# Mutational analysis of a nanobody against a restriction endonuclease S subunit

The target was restriction endonuclease subunit S from Weissella, possibly a single domain of it.

Target sequence: MQLGDLMTFKSGEVVTRLAQRSPLKTASGDFRLYDMSVFASESGEAGRNDEPRYLDMADGLVPMPADSVVLAIVGGRMTLSKGVDSDRKPYILDSNFSWIQTDETRLDAGYLVYWFNESADAKRLIHAAVTGTTMPKLSLKSITEFEINLPPIKVQQKIGRLYQLMRQRRQLIQRREQLFTELTLASLADATHKEKK

Starting nanobody, numbered sequentially: QVKLEESGGGLVQAGRSLRLSCAASEHTESVSRLGWFRQAPGKERESVAVILVETDRTSYADSVKGRFTISRDNAKKTLYLQMNSLKPEDTAVYYCAARLSIFTEWGSWGQGTQVTVSS

The two are predicted to dock like this:
Amino acid sequence: MQLGDLMTFKSGEVVTRLAQRSPLKTASGDFRLYDMSVFASESGEAGRNDEPRYLDMADGLVPMPADSVVLAIVGGRMTLSKGVDSDRKPYILDSNFSWIQTDETRLDAGYLVYWFNESADAKRLIHAAVTGTTMPKLSLKSITEFEINLPPIKVQQKIGRLYQLMRQRRQLIQRREQLFTELTLASLADATHKEKK
Amino acid sequence: QVKLEESGGGLVQAGRSLRLSCAASEHTESVSRLGWFRQAPGKERESVAVILVETDRTSYADSVKGRFTISRDNAKKTLYLQMNSLKPEDTAVYYCAARLSIFTEWGSWGQGTQVTVSS
Repeated sequence: MQLGDLMTFKSGEVVTRLAQRSPLKTASGDFRLYDMSVFASESGEAGRNDEPRYLDMADGLVPMPADSVVLAIVGGRMTLSKGVDSDRKPYILDSNFSWIQTDETRLDAGYLVYWFNESADAKRLIHAAVTGTTMPKLSLKSITEFEINLPPIKVQQKIGRLYQLMRQRRQLIQRREQLFTELTLASLADATHKEKK
Repeated sequence: QVKLEESGGGLVQAGRSLRLSCAASEHTESVSRLGWFRQAPGKERESVAVILVETDRTSYADSVKGRFTISRDNAKKTLYLQMNSLKPEDTAVYYCAARLSIFTEWGSWGQGTQVTVSS
């Protein structure tokens, strides 16, 4: 069974073409440009802290649907996305990303994210799809042709939920470690000042 | 929480049609997906049809494709399942459910409505 038969999907446009439709802005806008920093935030992965970029509404600009899977072609990873940022602005995807909505009678979105990111089968398929290219770049077409064997939908839902909980737990641990580091360094700085009379 | 209530079940001859309704009986929340499920005696509950609220994109289990249609009426906040060309194997308790987001499990299950298809 091929993934493409289990999903509806669309790639974003090249960012220069998006900019021709609506100039990129840094302060605010109707839509937020989905970039690797947004992907890292949603997936709980390490990422760059790029400045947010926005676009105002214009003909031909269509945000991704809410509650979608996002595929990052570079790096070959997926995440669940609410489809809006913290200010409830919808996302516009560029060509590095695609949105996916699964046929939920057969394929759970959380299970798809788990399978694609973590399974040995997906890793082998990704490696095969990028072999022999000048730049190791996965295509959406290649991904839609991946063969997948599905457990029953109830099993998929449990696996997908556990994977999301694992990701959420990892994010909380990382936040706790960051806060502990910040507090410790502040305490050390205070001790240095107290030693200097 | 949203409460969902199914109606429209009954006894019907094979080859005939039924229409199930699912109405919200309490305060309605914004949900991402709505769906119909069924459970036959001695079997696991299975997905029958799902509709994505934002886009109205639908999906169906293979066993019901071409025979069943999921739809909704936004004004009445009602979900429907049109079941045509019914078969004895469609006999089950039918449930509607809502999913608030792809980050949550299916929930707000109704009590179910029995559909019995006689040959």

All structures and effects on binding were computational predictions, and none was measured.

## The flanks of CDR3 and CDR2

The first step computed E105D, in CDR3, against the starting design, and the outcome was positive for binding. The binder's Glu105 had only grazed target Arg161, and the shorter aspartate grazed both Arg161 and Gln157. Binder Ile102 also gained a backbone hydrogen bond to target Asp67, so the benefit may have come from a better-seated loop. This variant became the incumbent.

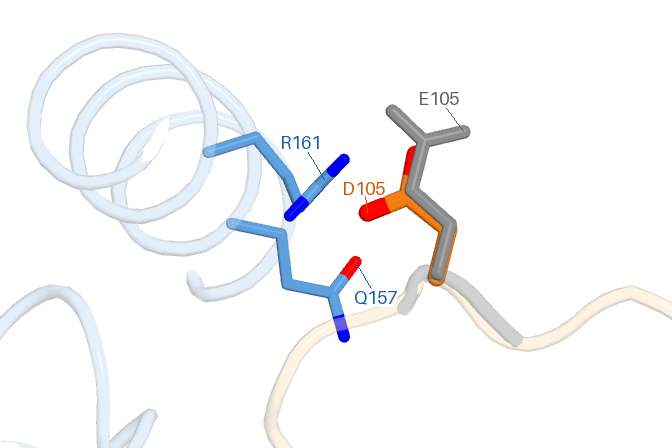
E105D is shown with target Gln157 and Arg161, with the old side chain in gray, the new one in orange and target residues in blue. These views use one predicted model apiece and draw its polar contacts as dashes; the text follows the consensus of the predictions, so the two can differ.

All told, the R57L variant, altered in CDR2, was predicted to bind no differently from the incumbent. Arginine had rested on target Thr8 and Gln101 and hydrogen-bonded to the Thr102 backbone, whereas leucine kept only Thr8. Binder Ile102 lost its new hydrogen bond, but contacts from binder Arg33 to target Gln101 and binder Thr55 to target Pro65 may have compensated. The mutation was not retained.

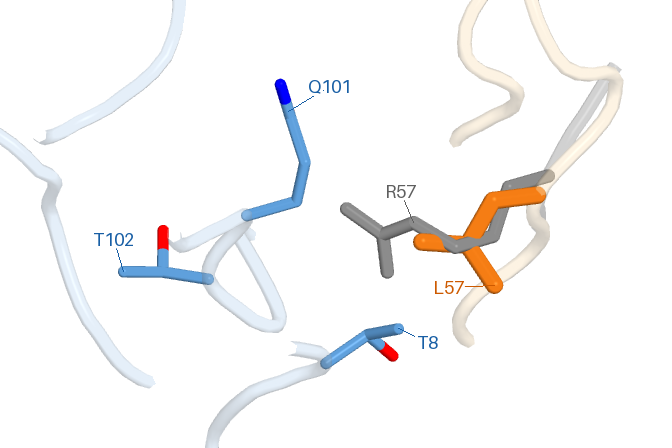
R57L is shown with target Thr8, Gln101 and Thr102.

## CDR3 and CDR1 around target Asp67 and Glu104

Given R99N+F103M, both in CDR3, predicted binding dropped sharply. The binder's Arg99 had formed salt bridges with target Glu104 and Asp108. Its Phe103 had lain against target Leu80, Ser81, Lys82 and Gln164, with a backbone hydrogen bond to Arg161. The variant could not be placed reliably, and the loss of the charge, the ring or both could have been responsible.

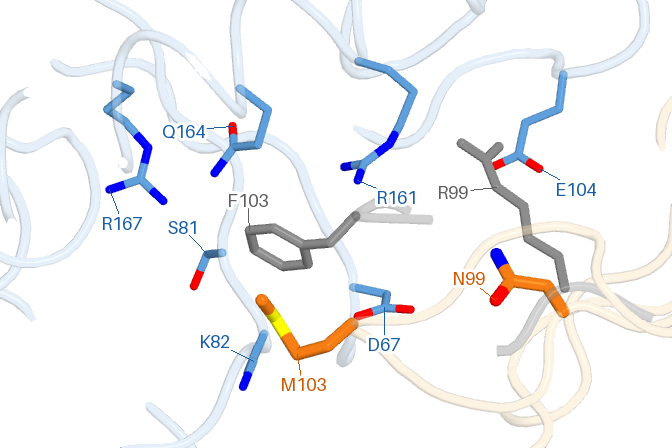
R99N+F103M is laid onto the incumbent's pose, with target residues including Lys82, Glu104 and Gln164.

With I102K, also in CDR3, modelled engagement with the target faded severely. Isoleucine had nestled among target Asp67, Ser68, Leu80 and Ala109, while lysine left no dependable pose. Despite the nearby aspartate, this partly nonpolar site probably could not accommodate a long, charged side chain.

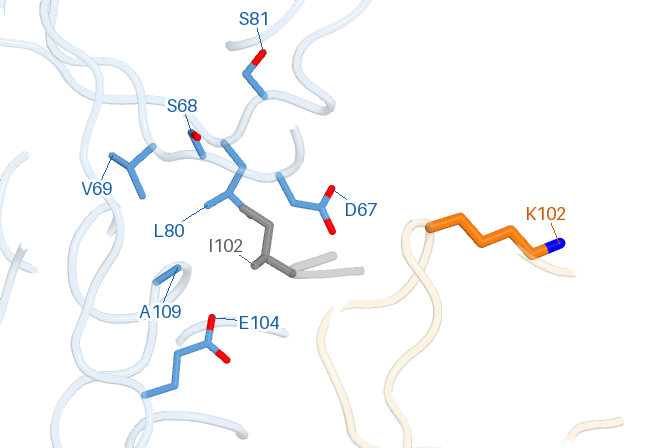
I102K is laid onto the incumbent's pose, with target residues including Asp67, Ser68, Leu80 and Ala109.

For S32Y, in CDR1, the computed outcome was strongly negative. Tyrosine still touched target Asp67 but lacked the serine's hydrogen bond to it. Binder Arg33 switched its backbone partner from target Asp67 to Thr102, and binder Ser59 and Tyr60 lost contacts with target Asp103 and Thr105, respectively. Such scattered changes suggested that the bulky ring had shifted the nanobody.

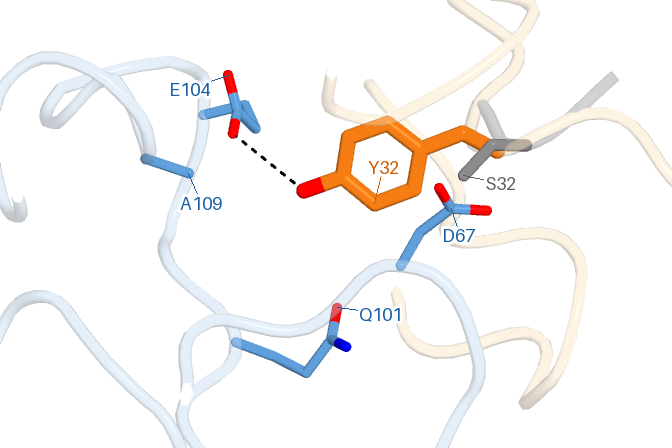
S32Y is shown with target Asp67, Gln101, Glu104 and Ala109.

## CDR2 against target Pro65 and Gln101

Overall, the E29D+E54S variant was expected to bind more strongly. Binder position 29, in CDR1, made no lasting contact as either residue. In CDR2, Ser54 preserved the glutamate's contact with target Pro65 and its hydrogen bond to the Ala66 backbone, while adding packing on Ala66 and a hydrogen bond to Gln101. Neighbouring Thr55 also reached target Pro65 and bonded to Gln101, although binder Ser32 lost its bond to target Asp67. A small hydroxyl side chain plausibly let the loop settle closer, but neither mutation was tested alone. Both were carried into the new incumbent.

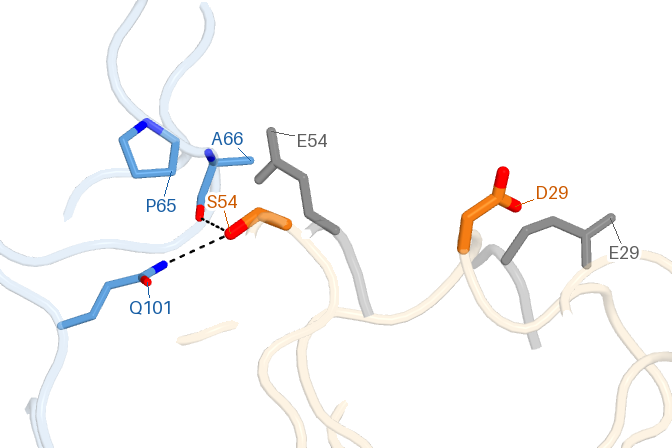
E29D+E54S is shown with target Pro65, Ala66 and Gln101.

Modelled binding fell steeply with S54R+S101T, in CDR2 and CDR3. Arg54 retained only packing on target Ala66, and binder Thr55 lost its bond to target Gln101, although binder Ser32 regained its own to target Asp67. The binder's Ser101 had brushed target Asp67 and Lys82, and threonine brushed only Asp67. The dismantled CDR2 hydrogen bonds seemed the likelier cause.

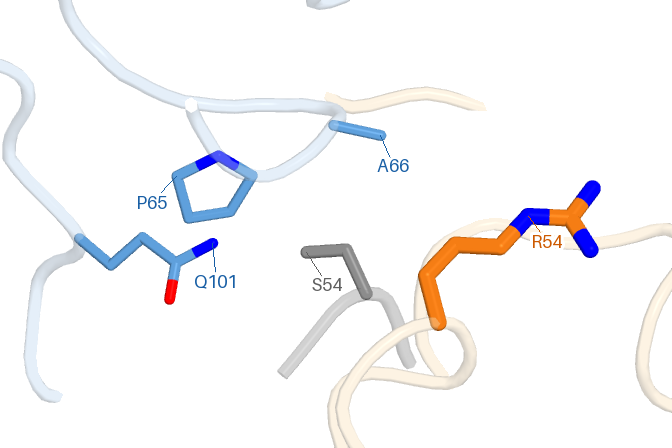
S54R is shown with target Pro65, Ala66 and Gln101.

The L52Y variant's predicted engagement remained about steady. This CDR2 leucine had leaned on target Gln101, whereas tyrosine lay against Glu104 and hydrogen-bonded to the backbone at Thr102 and Glu104. Binder Ser32 again bonded to target Asp67. The contacts did not explain why these additions brought no gain, and the incumbent stayed.

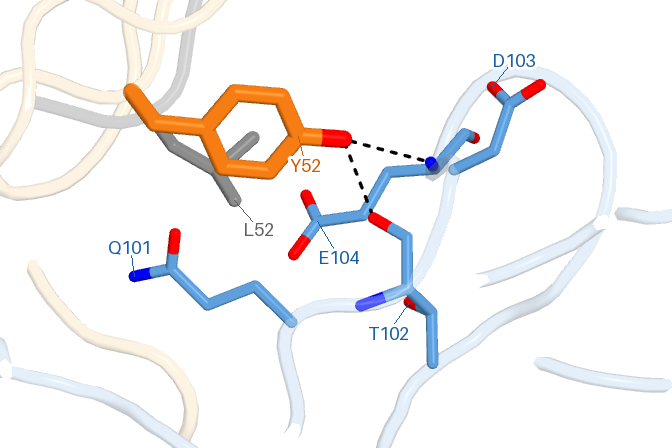
L52Y is shown with target Gln101, Thr102, Asp103 and Glu104.

The next step computed S32R+S54L, in CDR1 and CDR2, and the outcome was heavily negative for binding. No credible complex emerged. Arginine may have crowded target Asp67, where binder Ser32 had fitted, and leucine could not supply side-chain hydrogen bonds to Ala66 or Gln101 as Ser54 could. The two effects were not separable.

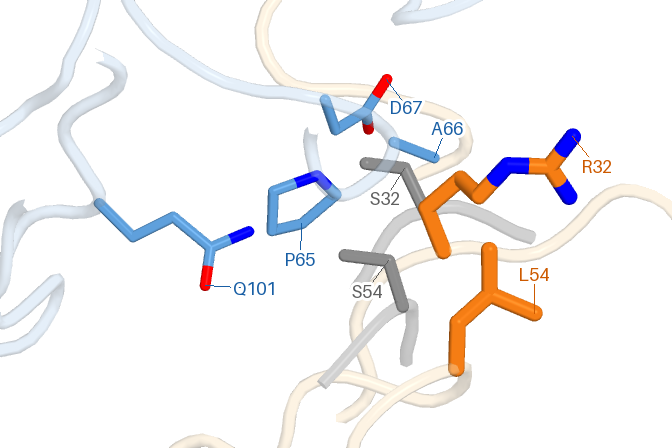
S32R+S54L is shown with target Pro65, Ala66, Asp67 and Gln101.

## CDR3 along the target's Arg161 helix

On balance, the CDR3 variant R99H+F103W was predicted to bind far more weakly. Its pose was unresolved. Histidine, shorter and mostly neutral, was unlikely to bridge target Glu104 and Asp108, and tryptophan may have been too large for the phenylalanine's site beside target Leu80 and Lys82.

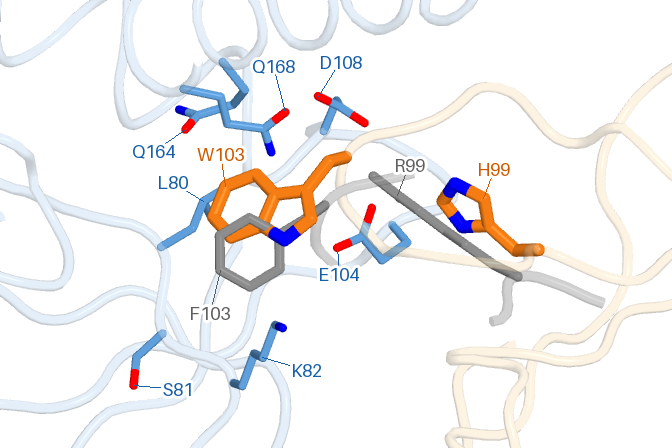
R99H+F103W is shown with target residues including Leu80, Lys82, Glu104 and Asp108.

Given L52V+D105W, in CDR2 and CDR3, expected binding dropped. Valine only skimmed target Gln101, on which leucine had packed, and Glu104, which binder Val50 now contacted. The binder's Asp105 had by then rested on target Arg161, and tryptophan covered both Arg161 and Lys158. The broader contact may not have repaid the loss of an acid beside these basic residues, or the thinner CDR2 packing may have been responsible.

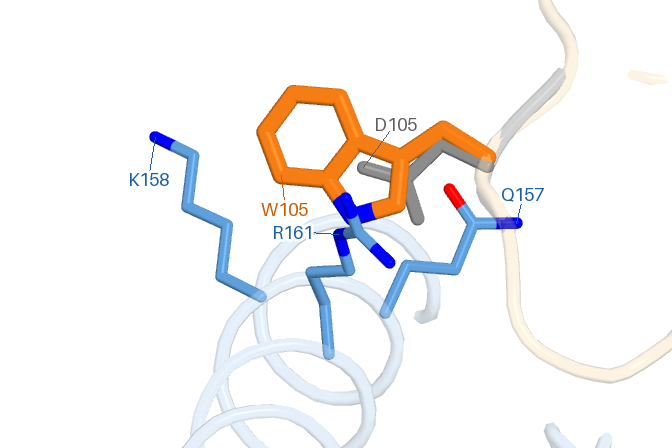
D105W is shown with target Gln157, Lys158 and Arg161.

With F103Q+D105L, both in CDR3, engagement was likewise predicted to fade. Gln103 kept target Leu80 and the backbone bond to Arg161 but gave up Ser81, Lys82 and Gln164. Leu105 lay against target Gln157 and Arg161, and binder Ile102 lost its bond to target Asp67. Both the smaller packing surface and the missing negative charge were plausible causes.

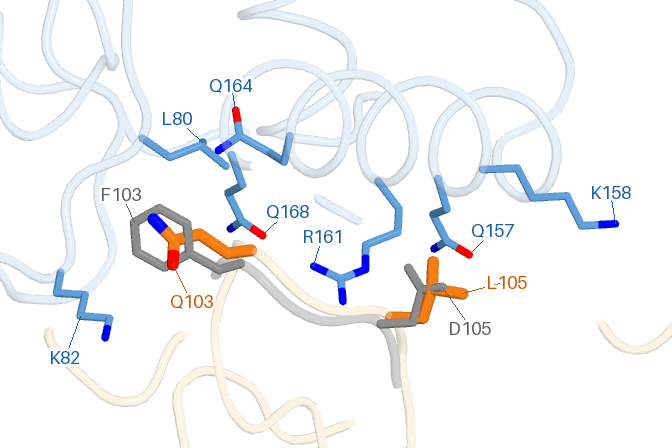
F103Q+D105L is shown with target residues including Leu80, Lys82, Arg161 and Gln164.

## CDR2 and the far end of CDR3

Against the incumbent, S54I+D105E gave a strongly negative computed outcome. The variant had no trustworthy pose. Glu105, near target Arg161, had been compatible with a defined complex in the starting design, so suspicion fell mainly on Ile54, a branched, nonpolar residue in the serine's hydrogen-bonding site.

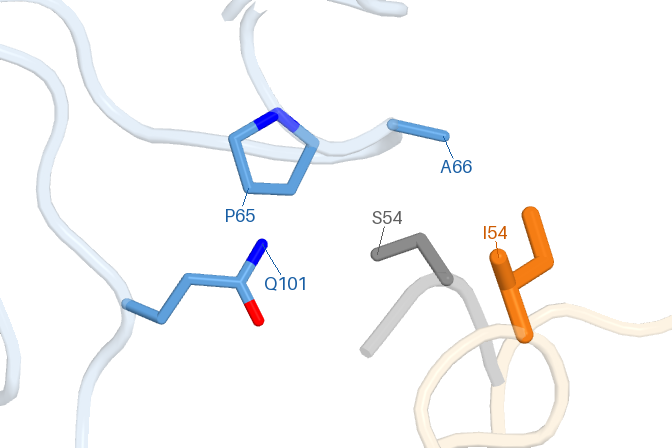
S54I is shown with target Pro65, Ala66 and Gln101.

Taken together, S54F+W106R was expected to bind much more weakly. Again no reliable placement was found. Phenylalanine put a large ring where serine had bonded to target Ala66 and Gln101. The binder's Trp106, in CDR3, had scarcely reached target Gln157, but its replacement could have disturbed the loop or brought unwelcome charge near the basic helix.

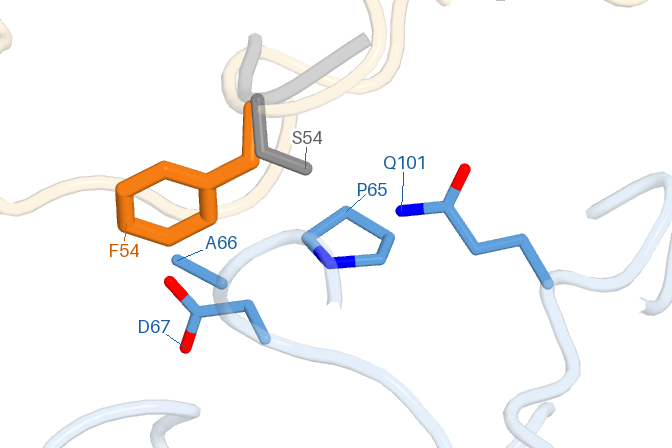
S54F is laid onto the incumbent's pose, with target Pro65, Ala66, Asp67 and Gln101.

Given L52Y+R57I, both in CDR2, predicted binding rose. Tyr52 kept the leucine's contact with target Gln101, added packing on Glu104, and hydrogen-bonded to Thr102 and Glu104. Ile57 touched target Trp99 as well as Thr8, the arginine's only remaining partner, and binder Val50 met target Glu104. These gains apparently outweighed lost contacts from binder Arg33, Ile102 and Phe103 to the target's Asp67 backbone, Ala109 and Ser81, respectively. Because L52Y alone had been neutral, isoleucine seemed to supply the gain in this background, though it might have needed the tyrosine. Both mutations were retained.

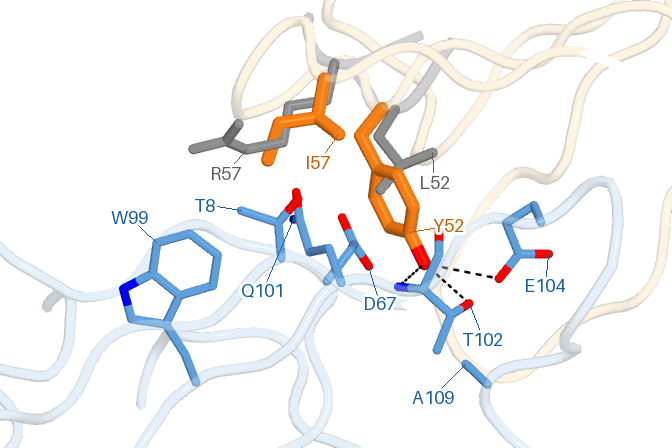
L52Y+R57I is shown with target residues including Thr8, Trp99, Gln101, Thr102 and Glu104.

## The interface as a whole

The best design carried E29D+L52Y+E54S+R57I+E105D. It had a confidently modelled interface and was predicted to bind far better than the starting nanobody.

Final sequence: QVKLEESGGGLVQAGRSLRLSCAASEHTDSVSRLGWFRQAPGKERESVAVIYVSTDITSYADSVKGRFTISRDNAKKTLYLQMNSLKPEDTAVYYCAARLSIFTDWGSWGQGTQVTVSS

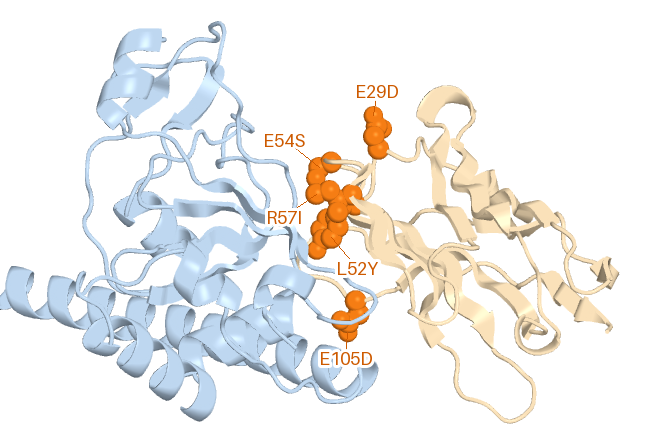
The final complex is shown with the target in pale blue, the binder in pale orange and side chains differing from the start as orange spheres.

The predictions favored a binder that met target Glu104 and Asp108 with arginines, Arg33 pairing with the former and Arg99 with both. Framework Glu44 and Asp62 formed further salt bridges with target Lys154 and Arg106, though neither was varied. In CDR3, the preferred residues were nonpolar Ile102 and Phe103 around target Leu80, and a short acid at 105 near target Arg161. In CDR2, they were a small hydroxyl residue at 54 for target Ala66 and Gln101, and Tyr52 combined with Ile57 along the target strand bearing Trp99 to Thr102.

The predictions argued against tyrosine at binder position 32 and lysine at 102. Less conclusively, since these mutations came in pairs, they disfavored arginine at 32, arginine or bulky nonpolar residues at 54, nonpolar residues at 105, and replacement of Arg99 or Phe103.